# Substitutions in a nanobody designed against a carrot S-protein homolog

This site on the S-protein homolog of Daucus carota subsp. sativus poses a mixed chemical problem. Its β-strands expose leucines beside lysine, arginine and polar groups, so a binder has to cover a nonpolar patch while accommodating charged neighbors. The binder is a 114-residue nanobody. All structures and binding effects described here are computed, not measured.

Target sequence: MASFINHCLPTFLIFFIMFPSSFHSYPILINLTNDTKENLRFSCKSSTHKDLAAQTLLPDDFITWNGDINVPGENEIWLCLLNTTPGNLKGLFALFDAKRDQPRCGPNECFWSARHDGIYLYLKQGMTLQFRWQNWQN

Starting nanobody: QVQLQESGGGLVQAGGSLRLSCAASGSNLEDDGMGWYRQAPGKQREFVAISLGNITFYAGSVKGRFTISRDNAKNTVYLQMNSLEPEDTAVYYCNVWELDDDYWGQGTQVTVSA

This is the structural model for those sequences.
Amino acid sequence: MASFINHCLPTFLIFFIMFPSSFHSYPILINLTNDTKENLRFSCKSSTHKDLAAQTLLPDDFITWNGDINVPGENEIWLCLLNTTPGNLKGLFALFDAKRDQPRCGPNECFWSARHDGIYLYLKQGMTLQFRWQNWQN
Amino acid sequence: QVQLQESGGGLVQAGGSLRLSCAASGSNLEDDGMGWYRQAPGKQREFVAISLGNITFYAGSVKGRFTISRDNAKNTVYLQMNSLEPEDTAVYYCNVWELDDDYWGQGTQVTVSA
Repeated sequence: MASFINHCLPTFLIFFIMFPSSFHSYPILINLTNDTKENLRFSCKSSTHKDLAAQTLLPDDFITWNGDINVPGENEIWLCLLNTTPGNLKGLFALFDAKRDQPRCGPNECFWSARHDGIYLYLKQGMTLQFRWQNWQN
Repeated sequence: QVQLQESGGGLVQAGGSLRLSCAASGSNLEDDGMGWYRQAPGKQREFVAISLGNITFYAGSVKGRFTISRDNAKNTVYLQMNSLEPEDTAVYYCNVWELDDDYWGQGTQVTVSA
């Protein structure tokens, strides 16, 4: 029992370690939070044949989904079309790009905040403006 | 109701070029995504390129070879396809992405012979 437990513990530890980071790499969680004062209508499409059907985030609501970093031979990109109501701020944004975002988002999450003046990403230095609305006027 | 009409498809030898056009009618599409998808026999329809305002995105398989452009005065989007390969053979569909709805053309056949 102790010898088997020791073999199971090293095997369990090896089994746990021998699921290497690449095999045990979790997808990156993409979060879009509506920090505007308005309704945020959005839909998204991925380069890997996935989509998020059009839906509305009320103020302070959020949605999460998975960005895949392990697609063989492909760099997964999620394009999202966003529009606010009634202010009619609009834009097409890459809210995930596996090569761009894996090294800069947190280890498990790309946290996006849609705000009145643009789209922010949480980075090591804090919330940082990444995109202006396409029809933004100062 | 957006109506889309593709043109410019045809047969071309590998290494050749084609220019696809998609004319849209029914509304002002300046603020909408306009782009191209393609579908080879027995495969799912796949993204090729999209343009919204001054922003463009390309599928990795076509980046550097294809160029999307648009003429907002004509409600027309173009796809310049250079360095064509047999793997580019597909029906190419024009798409308008209006957030709640997708509009699709009937498609234009592109065939690239070895």

Numbering is sequential along each chain and follows no antibody scheme. Initially, binder W97 in CDR3 lies across target S43 to K45, L79 to L81 and L92, with binder L99 alongside. Binder D100 and D102 form salt bridges with target R41 and K45, respectively, and CDR2 residues I50, L52 and F57 gather around target L92. Each round makes substitutions in the parent sequence, the best nanobody so far.

(1) G53->N leaves predicted affinity essentially unchanged. Glycine and asparagine at this CDR2 position both only graze target Q134, so the added amide finds no substantial interaction. The starting design remains the parent sequence.

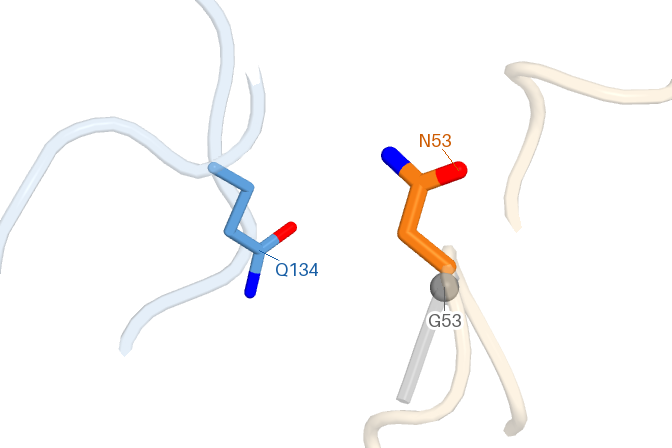
G53->N beside target Q134, with the old residue in gray, the new side chain in orange and the target in blue. Throughout, dashed lines are the polar contacts of just the one model drawn; some don't hold up in repeat predictions, and the text doesn't count them.

(2) Computationally, the binder carrying N54->F and L99->F binds less favorably than the parent sequence. Binder position 54 loses its marginal contact with target Q134. At position 99, phenylalanine reaches target L82 and N83 but leaves S43, and binder W97 loses contact with target C80. The ring may fit this surface poorly, although the two substitutions are not separated. Neither is kept.

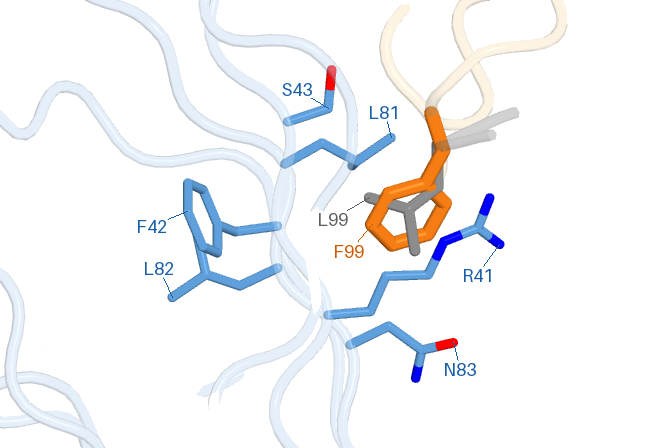
L99->F with target R41, F42, S43, L81, L82 and N83.

(3) The variant with F57->Y and L99->I is predicted to associate more readily than the parent sequence. Binder Y57 preserves the ring contacts with target L79, L92 and A94 and adds a hydrogen bond to the A94 backbone. Binder I99 extends to target L82 and N83 and exchanges packing against S43 for a hydrogen bond from its own backbone, plausibly because β-branched residues favor an extended conformation. Binder D31 also gains a salt bridge to target K90. The credit cannot be divided, and both substitutions are carried forward.

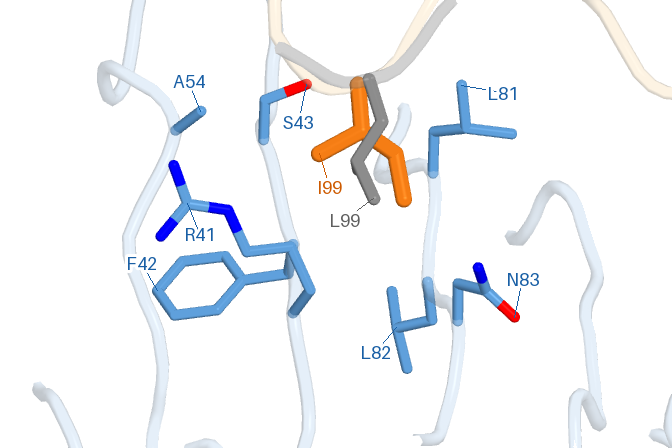
L99->I with target R41 to S43, A54 and L81 to N83.

(4) With I55->V and W97->Y, modelled affinity stays about level. Binder V55 rests against target Q134 as isoleucine does. Binder Y97 covers less of the strands than tryptophan, but retains target K45, L81 and L92 and hydrogen-bonds to both the side chain and backbone of S43, which may compensate. The parent sequence is retained.

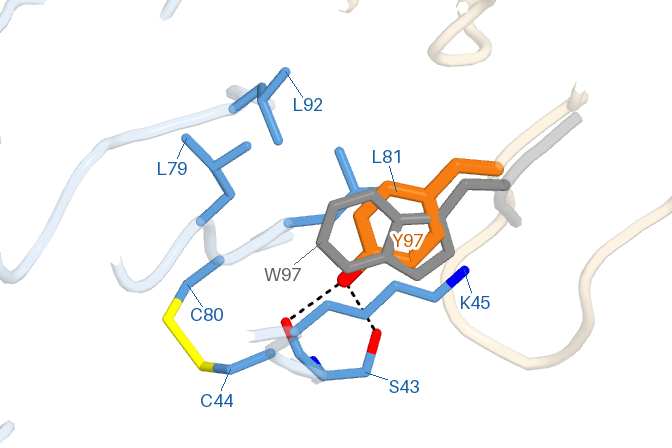
W97->Y with target S43 to K45, L79 to L81 and L92.

(5) After W97->R, affinity is expected to decrease sharply. Arginine hydrogen-bonds to the backbone of target S43 and L79, but packs only against K45. Binder Y57 also loses target L92, and binder L52 its hydrogen bond to target Q134. A flexible cation is probably a poor replacement for an aromatic ring over leucines and next to a lysine. W97 stays.

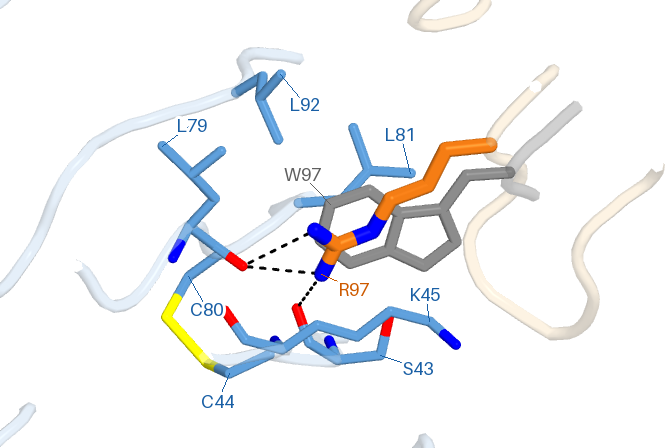
W97->R with target S43 to K45, L79 to L81 and L92.

(6) The predicted effect of L52->F, Y57->V and D102->S is strongly detrimental. Binder F52 gains target L81 and G91 while losing the hydrogen bond to Q134. Binder V57 just brushes target L79, giving up L92 and A94, and binder S102 offers target K45 a hydrogen bond in place of a salt bridge. The losses at positions 57 and 102 are plausible causes, but neither is isolated. All three substitutions are dropped.

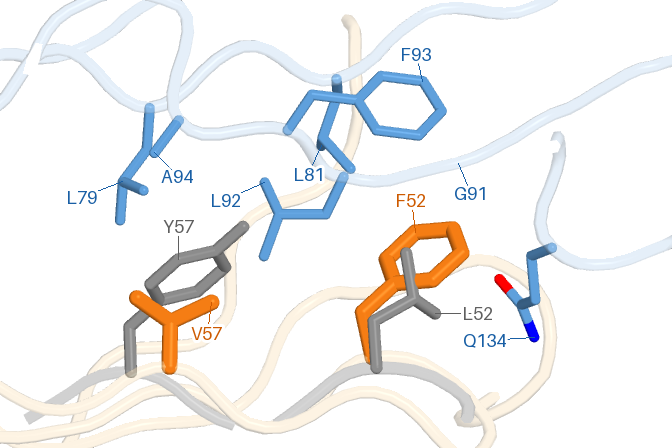
L52->F and Y57->V with target L79, L81, G91 to A94 and Q134.

(7) E98->R makes little difference to predicted affinity. Either residue makes only glancing contact with target S43 and L81, which may explain why this CDR3 position tolerates a charge reversal. Binder E46 approaches the like-charged target E74, and binder L52 loses its hydrogen bond to target Q134, without evident net cost. The parent sequence stands.

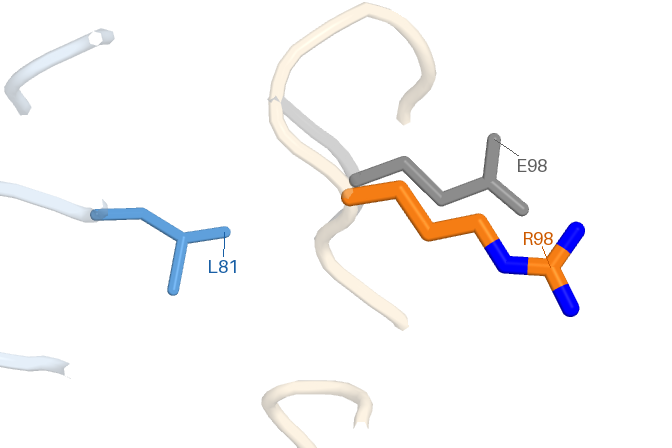
E98->R near target L81.

(8) Computationally, the binder carrying D31->S, N95->Q and I99->V binds comparably to the parent sequence. Binder S31 contacts target K90 without a salt bridge, and binder position 95 stays at the fringe of target K45. Binder V99 gives up target L82 and N83 but keeps R41, F42, L81 and the hydrogen bond to S43, which may suffice. The bond from binder L52 to target Q134 is again absent. Nothing is carried forward.

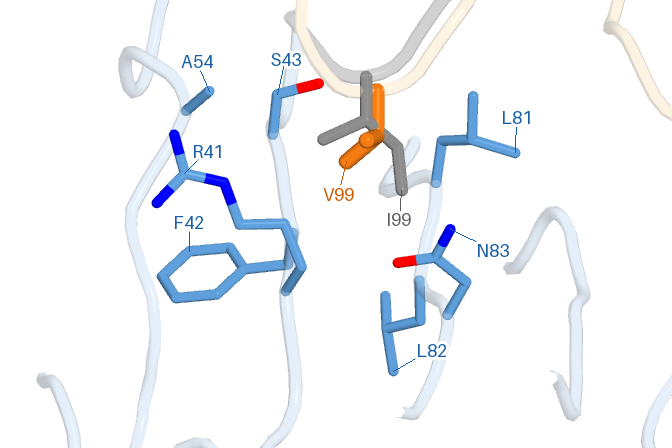
I99->V with target R41 to S43, A54 and L81 to N83.

(9) The L52->Y variant is predicted to associate more readily than the parent sequence. Tyrosine keeps target L92 and Q134 and spreads onto L81 and G91. Broader coverage of the nonpolar patch apparently outweighs both the lost backbone hydrogen bond to target Q134 and the approach of binder E46 to target E74. Y52 enters the parent sequence.

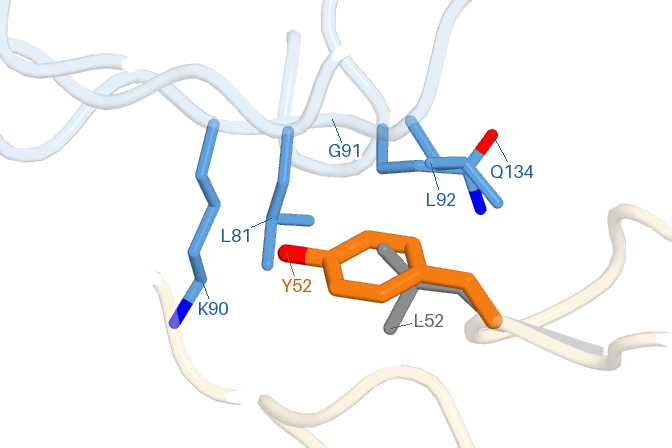
L52->Y with target L81, K90, G91, L92 and Q134.

(10) For the D102->A variant, modelled affinity falls. Alanine cannot form the salt bridge to target K45, and binder N95 loses a hydrogen bond to the same lysine. New contacts from binder Y57 to target F93 and the L92 backbone do not make up the difference, suggesting that the charge pair matters. D102 is retained.

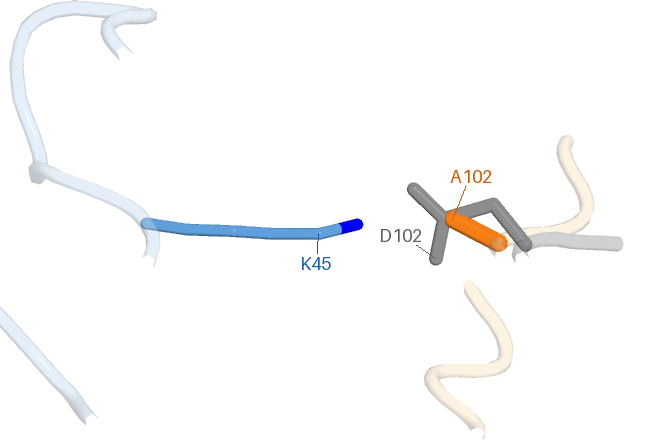
D102->A beside target K45.

(11) With I99->Y, affinity is expected to drop steeply. Tyrosine keeps most of the isoleucine contacts and adds a hydrogen bond to the backbone of target L82, but loses F42. The contacts alone do not explain so large a penalty; a bulky ring may be hard to accommodate here, consistent with round 2. I99 stays.

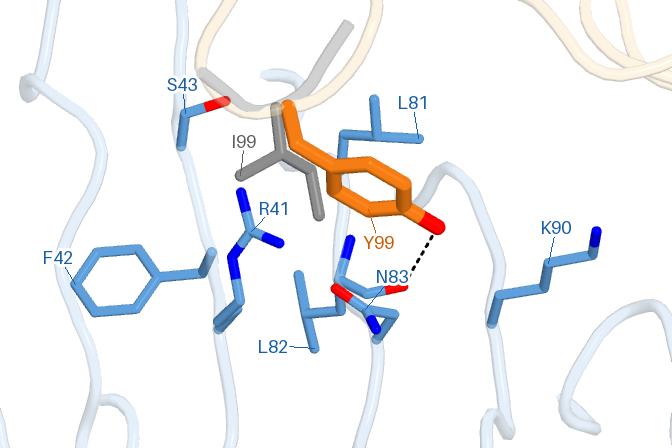
I99->Y with target R41 to S43, L81 to N83 and K90.

(12) The computed effect of D31->Q, N54->S and I99->T is detrimental. Binder Q31 lacks the salt bridge to target K90, and binder S54 has no persistent contact. Binder T99 hydrogen-bonds to target N83 but no longer packs against L81 to N83, while binder R45 gains target H49. Since round 8 tolerates both a valine and the loss of that salt bridge, threonine's polarity is a reasonable but unproven suspect. The set is discarded.

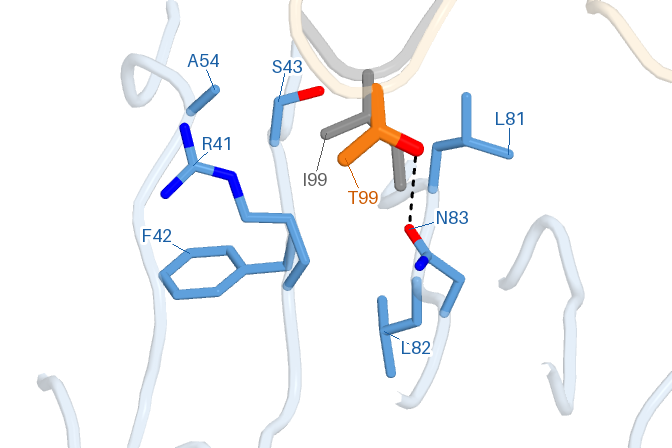
I99->T with target R41 to S43, A54 and L81 to N83.

(13) N28->D leaves predicted affinity about where it is. Neither residue at this CDR1 position makes lasting contact with the target, so the new charge has no obvious partner. The parent sequence is unchanged.

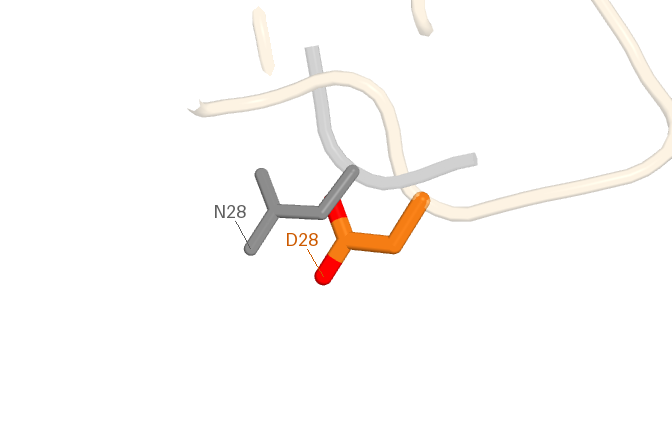
N28->D, with no target residue near enough to be drawn.

(14) Computationally, the binder carrying I55->M, Y57->F and I99->V binds about as well as the parent sequence. Binder position 55 shifts its faint contact from target L92 to Q134, and binder V99 again gives up target L82 and N83. Binder F57 keeps its packing without the hydrogen bond to target A94, suggesting that the ring matters more than the hydroxyl. However, binder E46 also moves away from target E74, which could mask a cost. None of the substitutions is kept.

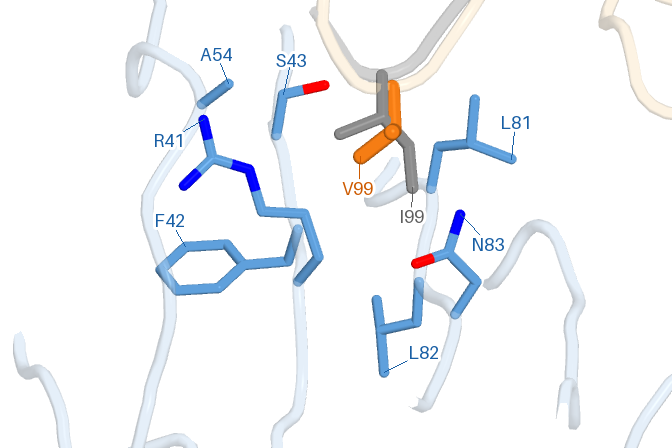
I99->V among target R41 to S43, A54 and L81 to N83.

(15) The variant with Y52->N and D102->W is predicted to associate far less readily than the parent sequence. Binder N52 hydrogen-bonds to target Q134 but uncovers L81 and G91. Binder W102 lies against target K45 and D51 without a salt bridge. Binder Y57 also loses target L92, and binder I99 its hydrogen bond to target S43. Reduced nonpolar coverage and the lost charge pair may both contribute. The parent sequence stands.

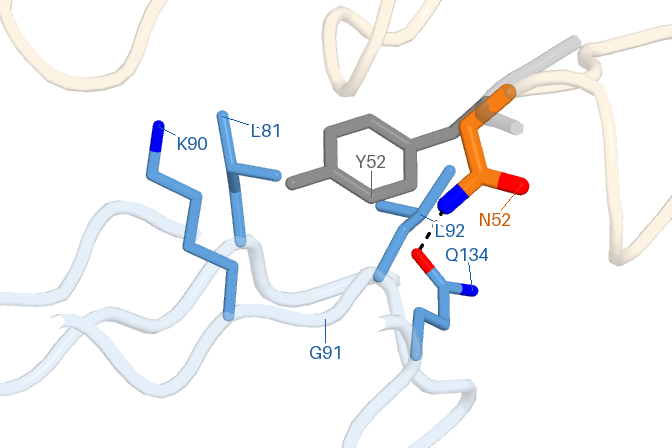
Y52->N with target L81, K90, G91, L92 and Q134.

(16) With G33->A, G53->F and I55->V, modelled affinity rises. Binder F53 meets target K90, Q134 and N135, where glycine hardly reaches Q134. Binder V55 settles against target Q134, and binder A33 lightly touches target L92. Binder Y52 shifts from target Q134 to K90, while binder Y57 adds target F93 and a hydrogen bond to the L92 backbone. Binder N95 loses its bond to target K45. Wider CDR2 packing probably explains the gain, though no substitution is isolated. All three are carried forward.

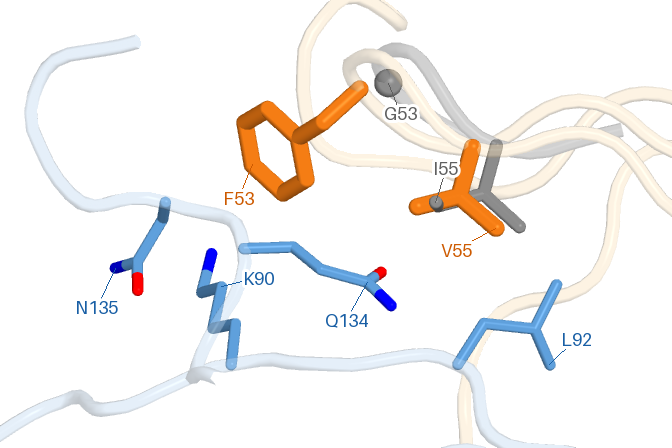
G53->F and I55->V with target K90, L92, Q134 and N135.

(17) After Y52->F and E98->R, affinity is expected to stay about the same. Binder F52 keeps the tyrosine contacts and adds target Q134, implying that the hydroxyl is dispensable. Binder R98 remains peripheral, and binder I99 gains target A54. Neither substitution is adopted.

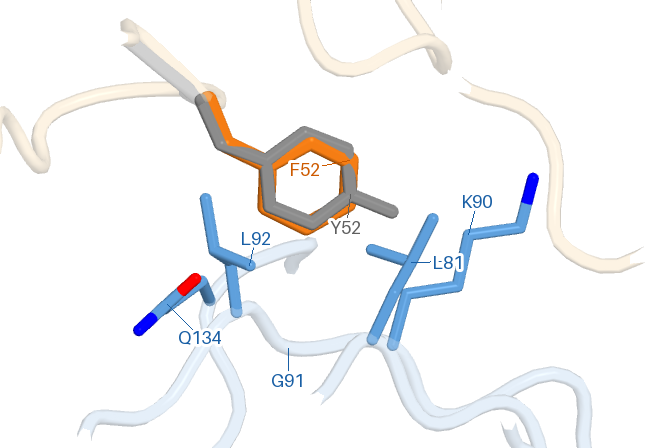
Y52->F with target L81, K90, G91, L92 and Q134.

(18) The predicted effect of F53->L, I99->S and D102->G is detrimental. Binder L53 retains only target Q134, binder S99 merely skims target R41 and A54, and binder G102 leaves target K45. Binder D31 also loses its salt bridge to target K90, and binder W97 its contact with target C80. With three regions thinned at once, the cost cannot be assigned. The parent sequence is retained.

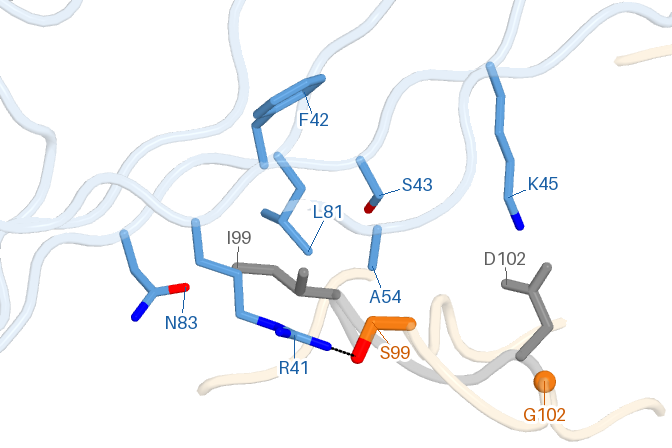
I99->S and D102->G with target R41 to S43, K45, A54, L81 and N83.

The best design is that of round 16. It carries G33->A, L52->Y, G53->F, I55->V, F57->Y and L99->I, is predicted to bind far better than the starting nanobody, and has a confidently modelled interface.

Final nanobody: QVQLQESGGGLVQAGGSLRLSCAASGSNLEDDAMGWYRQAPGKQREFVAISYFNVTYYAGSVKGRFTISRDNAKNTVYLQMNSLEPEDTAVYYCNVWEIDDDYWGQGTQVTVSA

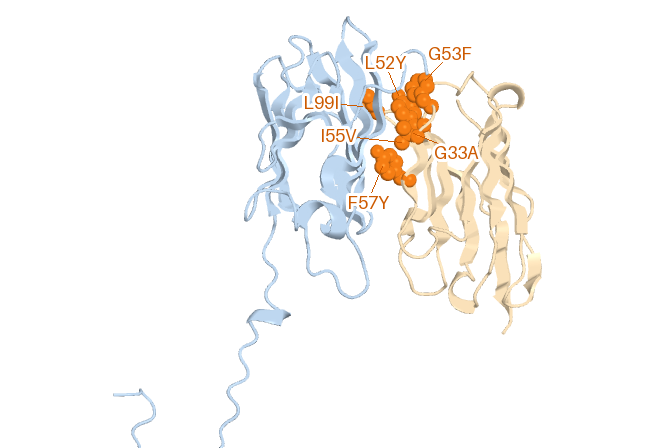
The final complex, with the target in pale blue, the binder in pale orange and side chains that differ from the start as orange spheres.

The predictions favor aromatic coverage of target L79, L81 and L92 from binder positions 52, 57 and 97: tyrosine or phenylalanine at the first two, and tryptophan at 97, where tyrosine appears tolerated. At binder position 99 they favor a compact, nonpolar isoleucine or valine whose backbone bonds to target S43. Around this core, binder D102, D100 and D31 pair with target K45, R41 and K90, respectively; D102 has direct support, D100 is untested and D31 appears replaceable. Binder F53, introduced together with A33 and V55, extends the interface toward target Q134 and N135, while binder positions 28 and 98 tolerate the charge changes tried. The clearest things to avoid in the binder are arginine at 97, tyrosine at 99 and removal of the acid at 102. On the weaker evidence of combined substitutions, the predictions also disfavor phenylalanine at 99, small polar residues at 52 or 99, and loss of the ring at 57.